Designing an antibody Fv against a fibronectin type-III domain-containing protein from Cyclorrhapha

Target sequence: VPSQPSNFRATDIGETAVTLQWSRPTHSSENIVHYELYWNDTYANQDHHKRISNTESYTLDGLYPDTLYYIWLAARSQRGEGATTPPIPVRTKQYGKHF

Starting Fv, numbered sequentially along each chain: VH: EVQLVESGGGLVQPGGSLRLSCAASGFTVSSYFMHWVRQAPGKGLEWVGALDLLGSTNYNSNLKSRFTISRDTSKNTVYLQMNSLRAEDTAVYYCARLSLFLSSGSFDYWGQGTLVTVSS VL: DIQMTQSPSSLSASVGDRVTITCRASESIYFFLSWYQQKPGKAPKLLIYNADSLQSGVPSRFSGSGSGTDFTLTISSLQPEDFATYYCKQRNILSATFGQGTKVEIK

Folding the sequences together gives this model.
């Protein structure tokens, strides 16, 4: 199974959306078919999941403003889901905080 | 080697207070989601609460007003402060580490547990 | 809150038997389900994560299946050391919900 994606980070943080970027796992001999995105919103205290296409960027939307999210990512091959990244904490902006 | 060691259990009267400690080695507590889980004699496992990566807490709603989780990163230790103790709080208390790297949100390491007995 | 219901609450079986334990969630939890083994006087030990993935060092006679709301732990050929109580747990990074447990006794 794949190793964890590289350099997973939030590159644009909005009020209700977060843009994430990463690189495919280093030294992977496996064919990556999808990525598995996970997050926990601390308001609802629930884990969420979305399978995303084989890309290196994704915008996660439908989020609450001014809310802490933990977000993590794994690559998937035909052999299964690989190792996840460490979770990153991301707080969405409040409305009107665009200075 | 990853290791968790609970301490601070013992006999306490109803209405009393007790602070449990979970000393960690082999990893940094602030890098993981740390949990407390308890088990009354002859009963199943019951989640007590969790401490997130930023030091914020979440609790079992039935225990929230009486129990507080904190940490001291300089000692690599997590605490469970228990107040207004009742007989039904008698249990073995475990601390557990949540793994997000090798297991999808499962408790991969547990301490040996510490017994708290609440009795008049 | 999501509730986890295990069945049966206890069972007796012979060495070599195939044992099946079920866990039902009150609403869909996708594959966010773990199984733990607990022997008397000891802390629980992780067996299965993500419903069907075997933890390192766990014998291959243990397997898990299911998704959504219905999950199964299977021991393909019960061994004397498998006497224990088994718990399912819903995965959540900031909380946990356990099933009530299934005690397995070896005849």
């Amino acid at each position: 199974v794949p190793s964890q994606p590289s350099n997973f980070r939030a590159t644009d943080i909005g009020e209700t959306a977060v843009t994430l970027q990463w690189s495919r796992p280093t030294h992977s001999s496996e064919n990556i078919v999808h990525y598995e995105l996970y997050w926990n919103d601390t308001y609802a205290n629930q884990d969420h999941h979305k399978r995303i296409s084989n890309t290196e960027s994704y915008t996660l939307d439908g989020l609450y403003p001014d809310t802490l999210y933990y977000i993590w990512l794994a690559a998937r091959s035909q052999r299964g889901e690989g190792a996840t990244t460490p979770p990153i904490p991301v707080r969405t902006k409040q409305y009107g905080k665009h200075f | 080697e990853v290791q968790l060691v609970e301490s601070g259990g013992g006999l306490v009267q109803p209405g009393g207070s007790l602070r449990l400690s979970c000393a960690a080695s082999g990893f940094t507590v602030s890098s993981y989601f740390m949990h407390w889980v308890r088990q009354a004699p002859g009963k199943g496992l019951e989640w007590v609460g969790a401490l997130d990566l930023l030091g914020s807490t979440n609790y079992n709603s039935n225990l929230k007003s009486r129990f507080t989780i904190s940490r001291d990163t300089s000692k690599n230790t997590v605490y469970l402060q228990m107040n207004s103790l009742r007989a039904e709080d008698t249990a073995v208390y475990y601390c557990a580490r949540l793994s997000l790297f090798l297991s999808s949100g499962s408790f991969d390491y547990w301490g040996q547990g510490t017994l708290v007995t609440v009795s008049s | 809150d999501i509730q986890m219901t295990q069945s049966p609450s206890s069972l007796s079986a012979s060495v070599g038997d195939r044992v099946t334990i079920t866990c039902r969630a009150s609403e869909s939890i996708y594959f966010f389900l773990s199984w733990y083994q607990q022997k008397p006087g000891k802390a629980p030990k992780l067996l299965i994560y993500n419903a069907d993935s075997l933890q390192s060092g766990v014998p291959s006679r243990f397997s898990g299946s299911g998704s959504g709301t219905d999950f199964t732990l299977t021991i393909s050929s019960l061994q004397p050391e498998d006497f224990a109580t088994y718990y399912c747990k819903q995965r959540n990074i900031l909380s946990a919900t356990f099933g009530q447990g299934t005690k397995v006794e070896i005849k």

All structures and outcomes here were predicted by computation, and none was tested experimentally.

1. I would call heavy-chain Asp52Phe a predicted loser for binding against the starting design, the first reference. In CDR-H2, Asp52 had lain against target Tyr70 and hydrogen-bonded to it, while the variant could not be placed reliably. Phenylalanine's bulk and lack of a polar group probably suited this spot poorly.

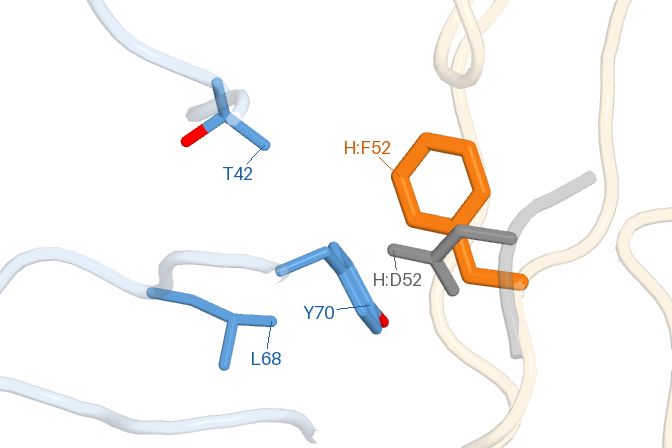
Heavy-chain Asp52Phe near target Thr42, Leu68 and Tyr70, with the old side chain gray, the new one orange and target residues blue. Dashes in these pictures mark polar contacts in a single prediction; only those that persist from model to model count as bonds in the text.

2. With light-chain Ile93Arg, computed affinity fell far below the reference. Ile93 in CDR-L3 had nestled against target Asn40, Tyr70 and Trp72, its backbone hydrogen-bonded to target Asp47. No dependable binding geometry emerged for arginine, suggesting that this partly aromatic strand surface preferred a compact hydrophobe to a long, charged side chain.

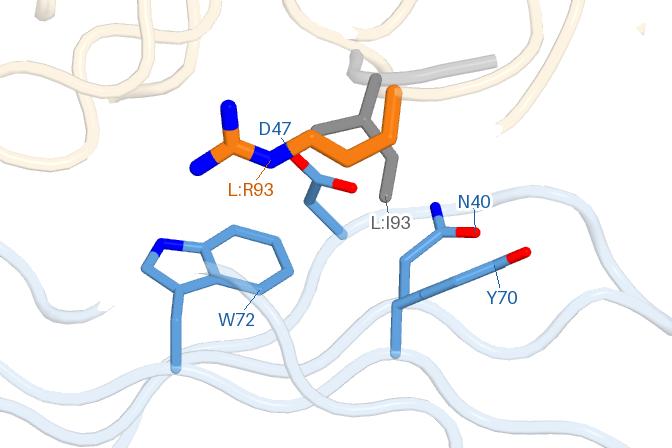
Light-chain Ile93Arg with target Asn40, Asp47, Tyr70 and Trp72.

3. Heavy-chain Asn58Arg plus Ser104Thr, set against the reference, gave stronger predicted binding. In CDR-H2, Asn58 had only grazed target Asn45, whereas arginine reached target Thr42 and hydrogen-bonded to its backbone. In CDR-H3, Ser104 had made no lasting contact, but threonine, with its extra methyl group, met target Trp72 and hydrogen-bonded to target Thr84. The heavy-chain Phe101 backbone also bonded to target Thr84, and heavy-chain Leu102 met target Ala83. Either replacement could have helped, and the pair became the reference.

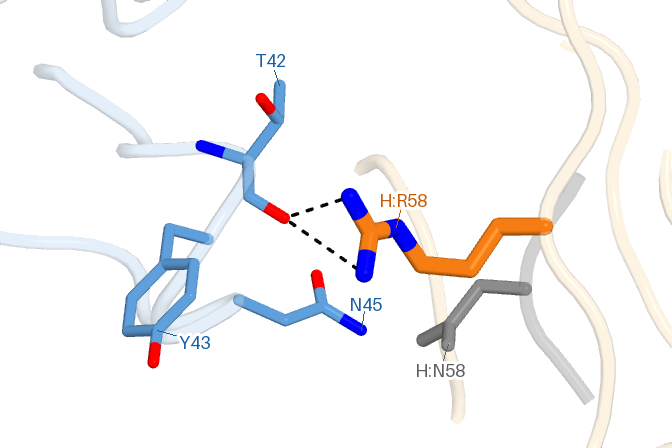
Heavy-chain Asn58Arg with target Thr42, Tyr43 and Asn45.

4. The modelled interaction of the variant carrying heavy-chain Asp52Glu and light-chain Phe32Thr lost strength against the reference. Glutamate preserved the contact and hydrogen bond with target Tyr70. In CDR-L1, Phe32 had covered target Tyr38, Asp47, His48 and His49, while threonine merely brushed target Tyr38. The longer acid or the lost surface could have been responsible.

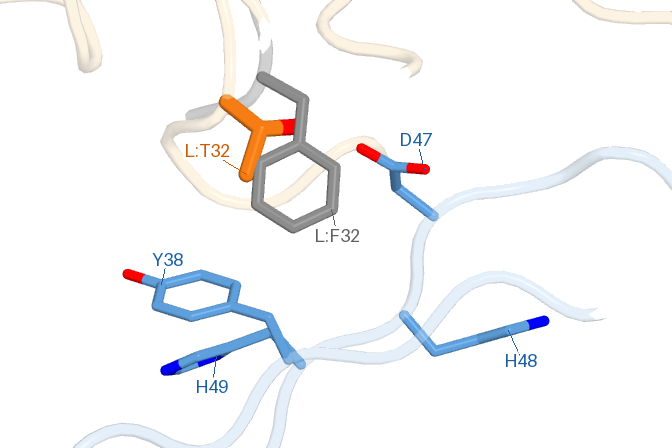
Light-chain Phe32Thr with target Tyr38, Asp47, His48 and His49.

5. For heavy-chain Leu54Met with light-chain Asn92Tyr, the predicted binding outlook was negative. In CDR-H2, methionine kept leucine's contact with target Pro89 but lost target Leu68. In CDR-L3, tyrosine traded asparagine's hydrogen bonds to target Asn40 and the target Asn45 backbone for contact with target Gln46 and Asp47. Light-chain Leu94 gained a backbone bond to target Asn45, but light-chain Arg91 left target Tyr38. The losses apparently outweighed the gains.

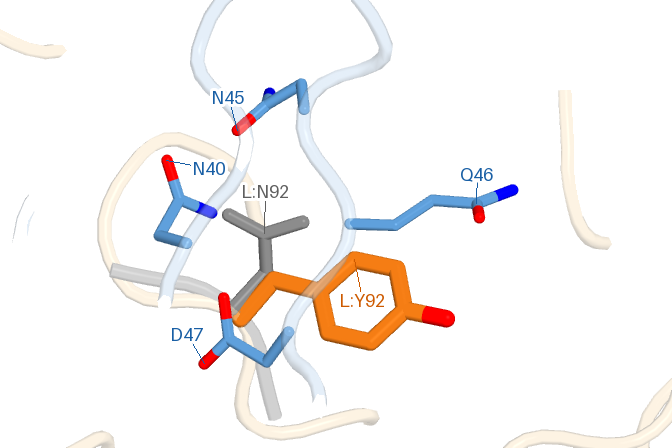
Light-chain Asn92Tyr with target Asn40, Asn45, Gln46 and Asp47.

6. When heavy-chain Leu53Phe and Leu100Ile were made, binding was expected to be much poorer than for the reference. Phe53 in CDR-H2 kept target Tyr70 and added target Pro87, which Ile100 in CDR-H3 abandoned, only skimming target Thr84. Heavy-chain Ser103 gained a hydrogen bond to target Glu81, but heavy-chain Phe101, Leu102 and Thr104 lost their respective holds on target Thr84, Ala83 and Trp72. The larger ring or isoleucine's branching near the backbone may have displaced CDR-H3.

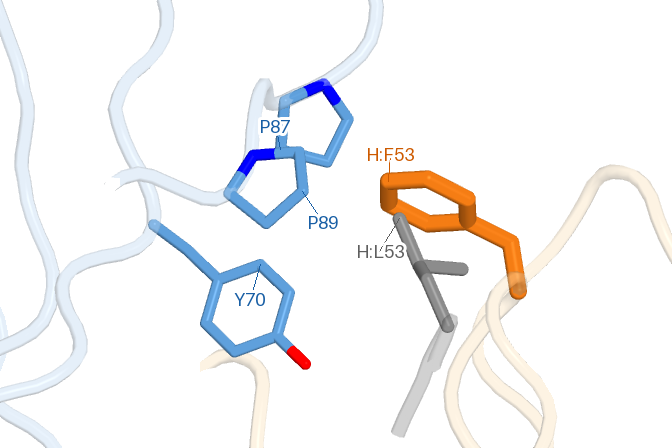
Heavy-chain Leu53Phe with target Tyr70, Pro87 and Pro89.

7. I would count light-chain Phe32Ser a predicted winner for binding, and it became the reference. Serine gave up the ring's broad contact, only grazing target Tyr38. The light-chain Arg91 salt bridge to target Asp47 also went, as did contacts of light-chain Phe31 with target Tyr38 and heavy-chain Leu54 with target Pro89. However, light-chain Tyr30 now rested against target Glu36 and hydrogen-bonded to it and to target Arg51. A small residue may have let CDR-L1 settle differently. Threonine in round 4 had brought no such gain, but it was branched and came with another replacement.

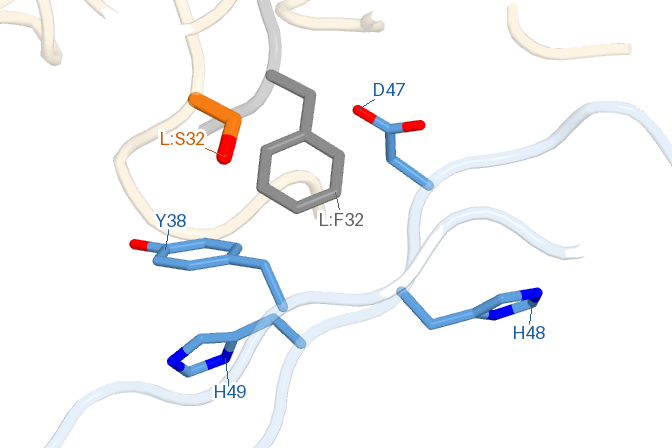
Light-chain Phe32Ser with target Tyr38, Asp47, His48 and His49.

8. In silico, heavy-chain Thr104Ser with light-chain Tyr30Leu showed a steep decline in affinity from the reference. Serine hydrogen-bonded to target Trp72 but lost threonine's snug fit there and its bond to target Thr84. Leucine kept target His49 but, lacking a hydroxyl, could not bond to target Glu36 or Arg51. Heavy-chain Leu100 gained a backbone bond to target Thr84, while heavy-chain Phe101 left target Gln4. Both replacements undid earlier gains, so either could have mattered.

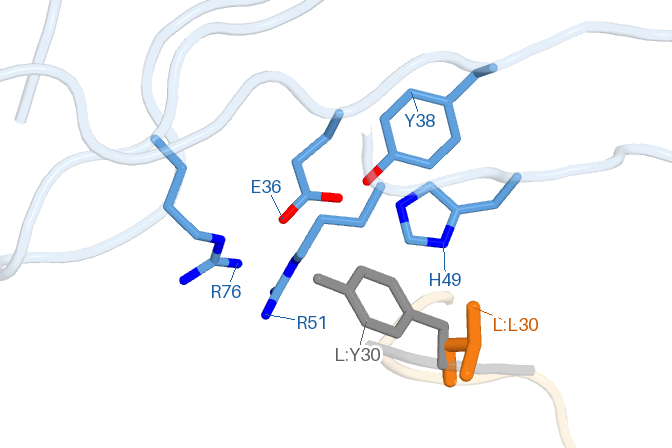
Light-chain Tyr30Leu with target Glu36, Tyr38, His49, Arg51 and Arg76.

9. Heavy-chain Leu54His plus light-chain Ile93Phe, compared with the reference, gave far weaker predicted binding. Leu54 had touched target Leu68, and Ile93 had fitted against target Asn40, Tyr70 and Trp72. The variant's placement was uncertain. Histidine may have been too polar for a leucine partner, or phenylalanine too large for isoleucine's niche.

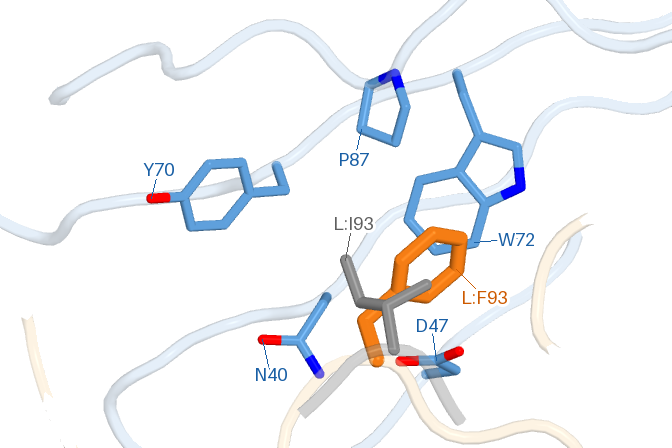
Light-chain Ile93Phe, laid onto the earlier design's pose, with target Asn40, Asp47, Tyr70, Trp72 and Pro87.

10. The modelled interaction of light-chain Phe31Val kept about the strength of the reference, which was retained. This CDR-L1 ring had only brushed target Arg76, and valine made no persistent contact. Heavy-chain Leu54 regained target Pro89 and light-chain Tyr30 met target Tyr38, without evident benefit. The position seemed peripheral by this stage.

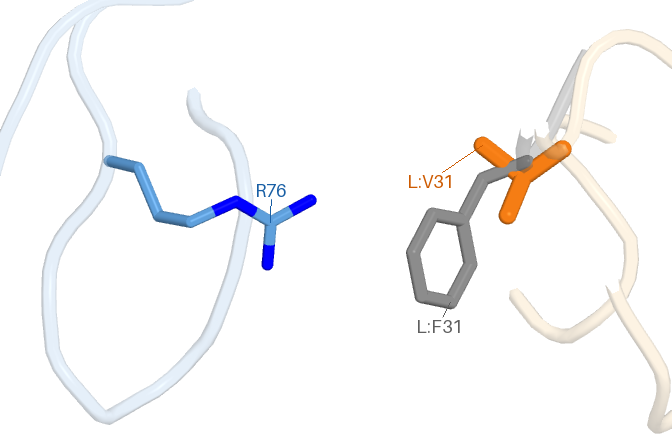
Light-chain Phe31Val with target Arg76.

11. For heavy-chain Thr57Ala with Arg58Gln, the predicted binding outlook was positive, and the pair became the reference. Neither residue at position 57 engaged the target steadily. Arg58 had by now been lying against target Thr42 and Asn45. Glutamine kept the latter contact and hydrogen-bonded to the target Thr42 backbone. A neutral amide plausibly suited this polar edge, though alanine could have helped indirectly through the shape of CDR-H2.

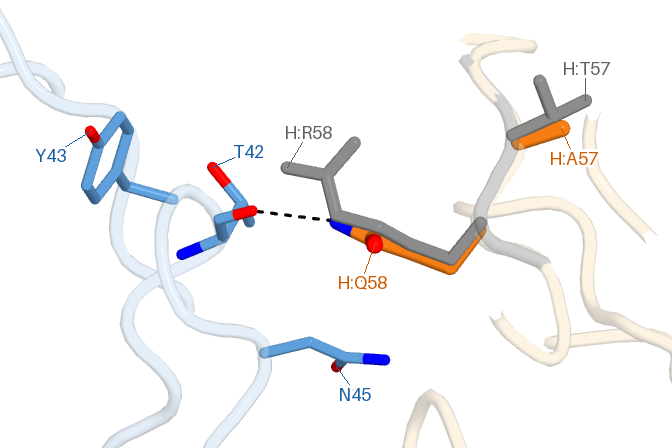
Heavy-chain Arg58Gln and Thr57Ala with target Thr42, Tyr43 and Asn45.

12. With heavy-chain Asp52Lys and light-chain Asn50Tyr in place, binding was expected to be far poorer than for the reference. Asp52 had hydrogen-bonded to target Tyr70, while Asn50 in CDR-L2 had scarcely reached target Glu81. The variant yielded no trustworthy complex. Replacing a short acid with a long base was a plausible cause, although the tyrosine could not be cleared.

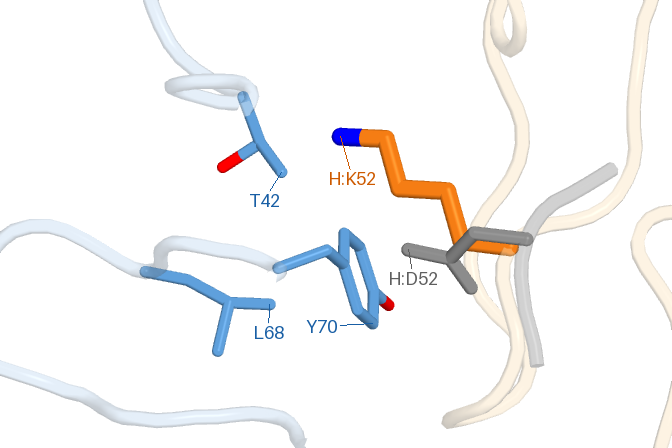
Heavy-chain Asp52Lys with target Thr42, Leu68 and Tyr70.

13. I would rate heavy-chain Phe101Ile a predicted loser for binding against the reference. This CDR-H3 position kept its backbone-to-backbone hydrogen bond with target Thr84, and the isoleucine backbone even bonded further to that residue. The contacts therefore did not explain the decline.

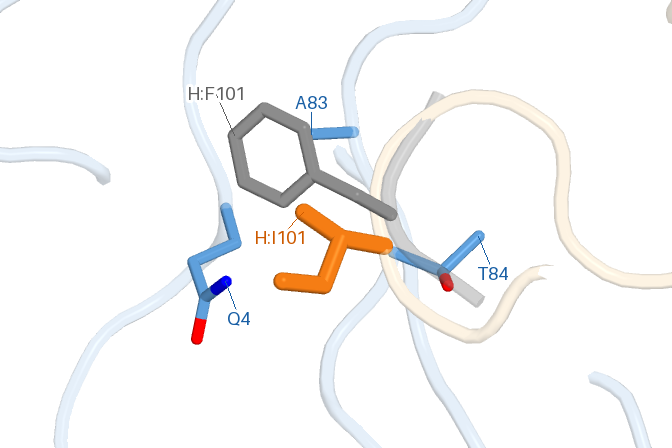
Heavy-chain Phe101Ile with target Gln4, Ala83 and Thr84.

14. For heavy-chain Leu102Trp with Thr104Asn, computed affinity declined relative to the reference. Tryptophan, like leucine, touched target Ala83. Asparagine exchanged threonine's hold on target Trp72 and Thr84 for a hydrogen bond to target Glu81, which lost its salt bridge with light-chain Arg91. Heavy-chain Leu100 gained a backbone bond to target Thr84. As in round 8, losing threonine's combination of methyl and hydroxyl may have hurt, though neither round isolated it.

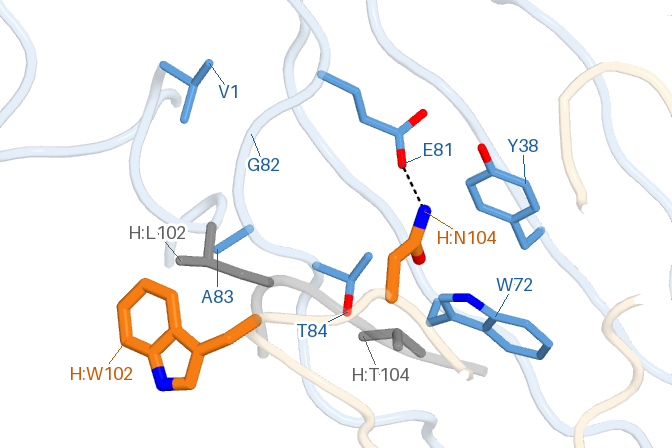
Heavy-chain Thr104Asn and Leu102Trp with target Trp72, Glu81, Ala83 and Thr84.

15. Heavy-chain Asp52Leu plus Leu102Trp, versus the reference, gave much weaker predicted binding. Leu52 could not hydrogen-bond to target Tyr70 and hardly reached it, while Trp102 lost target Ala83. Heavy-chain Leu53 lost its backbone bond to target Tyr70, and heavy-chain Leu54 and Gln58 left target Leu68 and Asn45, respectively. New contacts with target Pro89, Gln46 and Asn40 did not compensate. The pattern suggested that CDR-H2 had slipped from its anchor.

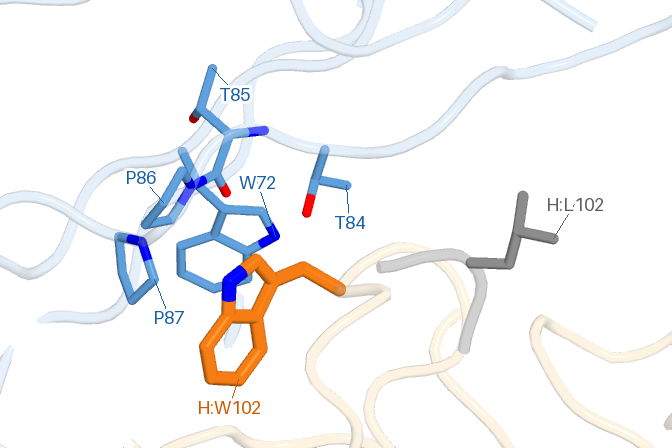
Heavy-chain Leu102Trp, with the old binder laid onto the new pose, near target Trp72, Thr84, Thr85, Pro86 and Pro87.

16. The modelled interaction of light-chain Arg91Asn roughly matched the reference in strength, and the replacement was not kept. In CDR-L3, arginine had lain against target Tyr38, hydrogen-bonded to it and formed a salt bridge with target Glu81. Asparagine only grazed target Asp47. The contacts did not explain this tolerance, although exposed polar pairs often gain little over bonding to water.

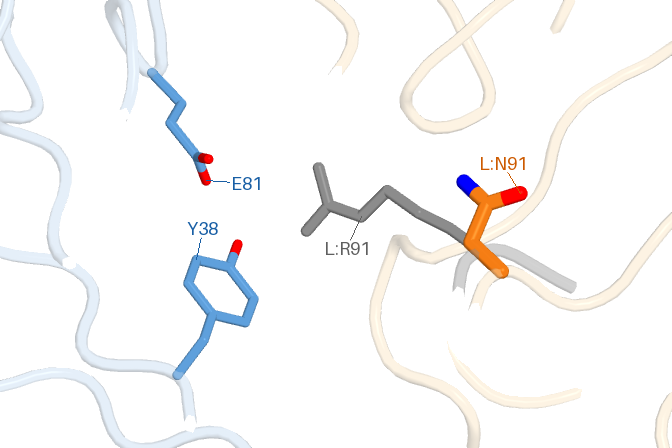
Light-chain Arg91Asn with target Tyr38 and Glu81.

17. For heavy-chain Asp52Met with light-chain Leu94Ser, the predicted binding outlook was strongly negative. Methionine touched target Tyr70 without the hydrogen bond. In CDR-L3, Leu94 had met target Tyr70 and bonded through its backbone to target Asn45, whereas serine left the ring and bonded to target Asn40 and Asn45. Despite some gains elsewhere, heavy-chain Phe101 lost its bond to target Thr84, as did light-chain Tyr30 to target Glu36. Loosening the hold on target Tyr70 from both chains may have unsettled the wider interface.

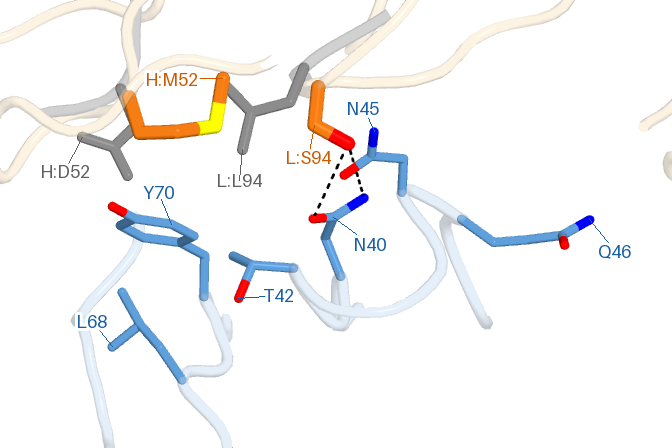
Light-chain Leu94Ser and heavy-chain Asp52Met with target Asn40, Asn45, Leu68 and Tyr70.

18. When light-chain Arg91Tyr and Ile93Asp were made, binding was expected to be far poorer than for the reference. Arg91 had engaged target Tyr38 and Glu81, and Ile93 the patch around target Trp72, but no reliable arrangement was found for the variant. Since arginine had been dispensable in round 16, suspicion fell on a negative charge against aromatic rings and near target Asp47, though tyrosine's bulk could have contributed.

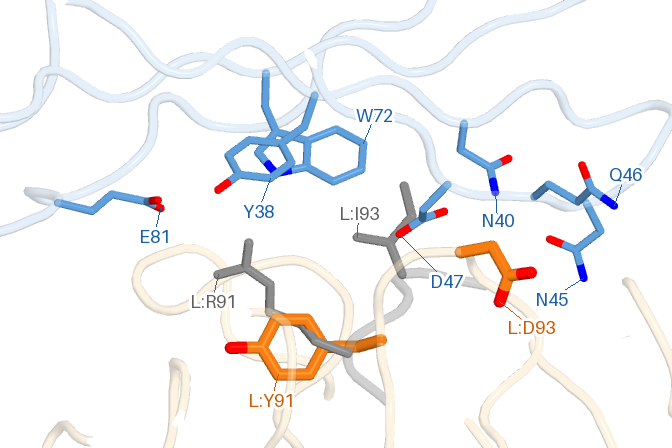
Light-chain Ile93Asp and Arg91Tyr, laid onto the earlier design's pose, with target Tyr38, Asn40, Asp47, Trp72 and Glu81.

The best design overall came from round 11 and carried heavy-chain Thr57Ala, Asn58Gln and Ser104Thr with light-chain Phe32Ser. Its interface was modelled with confidence, and it was predicted to bind far better than the start.

Final sequence: VH: EVQLVESGGGLVQPGGSLRLSCAASGFTVSSYFMHWVRQAPGKGLEWVGALDLLGSAQYNSNLKSRFTISRDTSKNTVYLQMNSLRAEDTAVYYCARLSLFLSTGSFDYWGQGTLVTVSS VL: DIQMTQSPSSLSASVGDRVTITCRASESIYFSLSWYQQKPGKAPKLLIYNADSLQSGVPSRFSGSGSGTDFTLTISSLQPEDFATYYCKQRNILSATFGQGTKVEIK

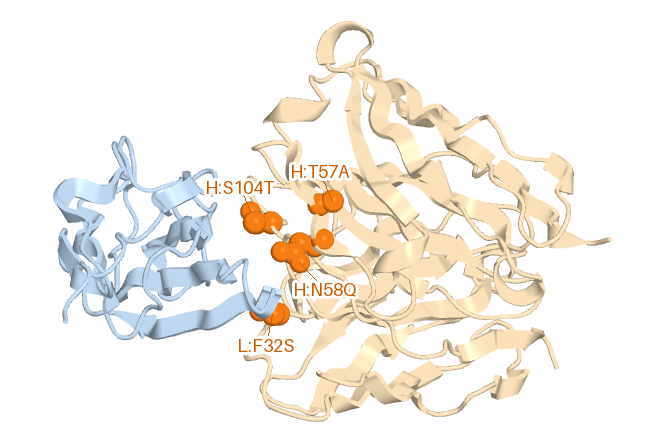
The final complex, with the target pale blue, the binder pale orange and side chains that differ from the start shown as orange spheres.

The predictions favored an interface centred on target Tyr70 and Trp72, held by a short hydrogen-bonding acid at heavy-chain Asp52 and a compact hydrophobe at light-chain Ile93. Every variant altering either fared worse, although most carried a second replacement. Around them, heavy-chain Phe33, Leu53, Leu54 and Leu100 and light-chain Leu94 supplied nonpolar cover for target Tyr70, Leu68 and Pro87.

At the edges, the favored designs placed threonine at heavy-chain 104 against target Trp72 and Thr84, phenylalanine at heavy-chain 101, and glutamine at heavy-chain 58, alongside alanine at 57, to reach the target Thr42 backbone. They also paired a small serine at light-chain 32 with Tyr30, whose hydroxyl could bond to target Glu36 and Arg51. Light-chain 31 tolerated valine, and light-chain 91 asparagine. The predictions argued against charge or extra bulk at light-chain 93, hydrophobic or longer side chains at heavy-chain 52, and replacements that drew CDR-H3 away from target Trp72, Ala83 and Thr84.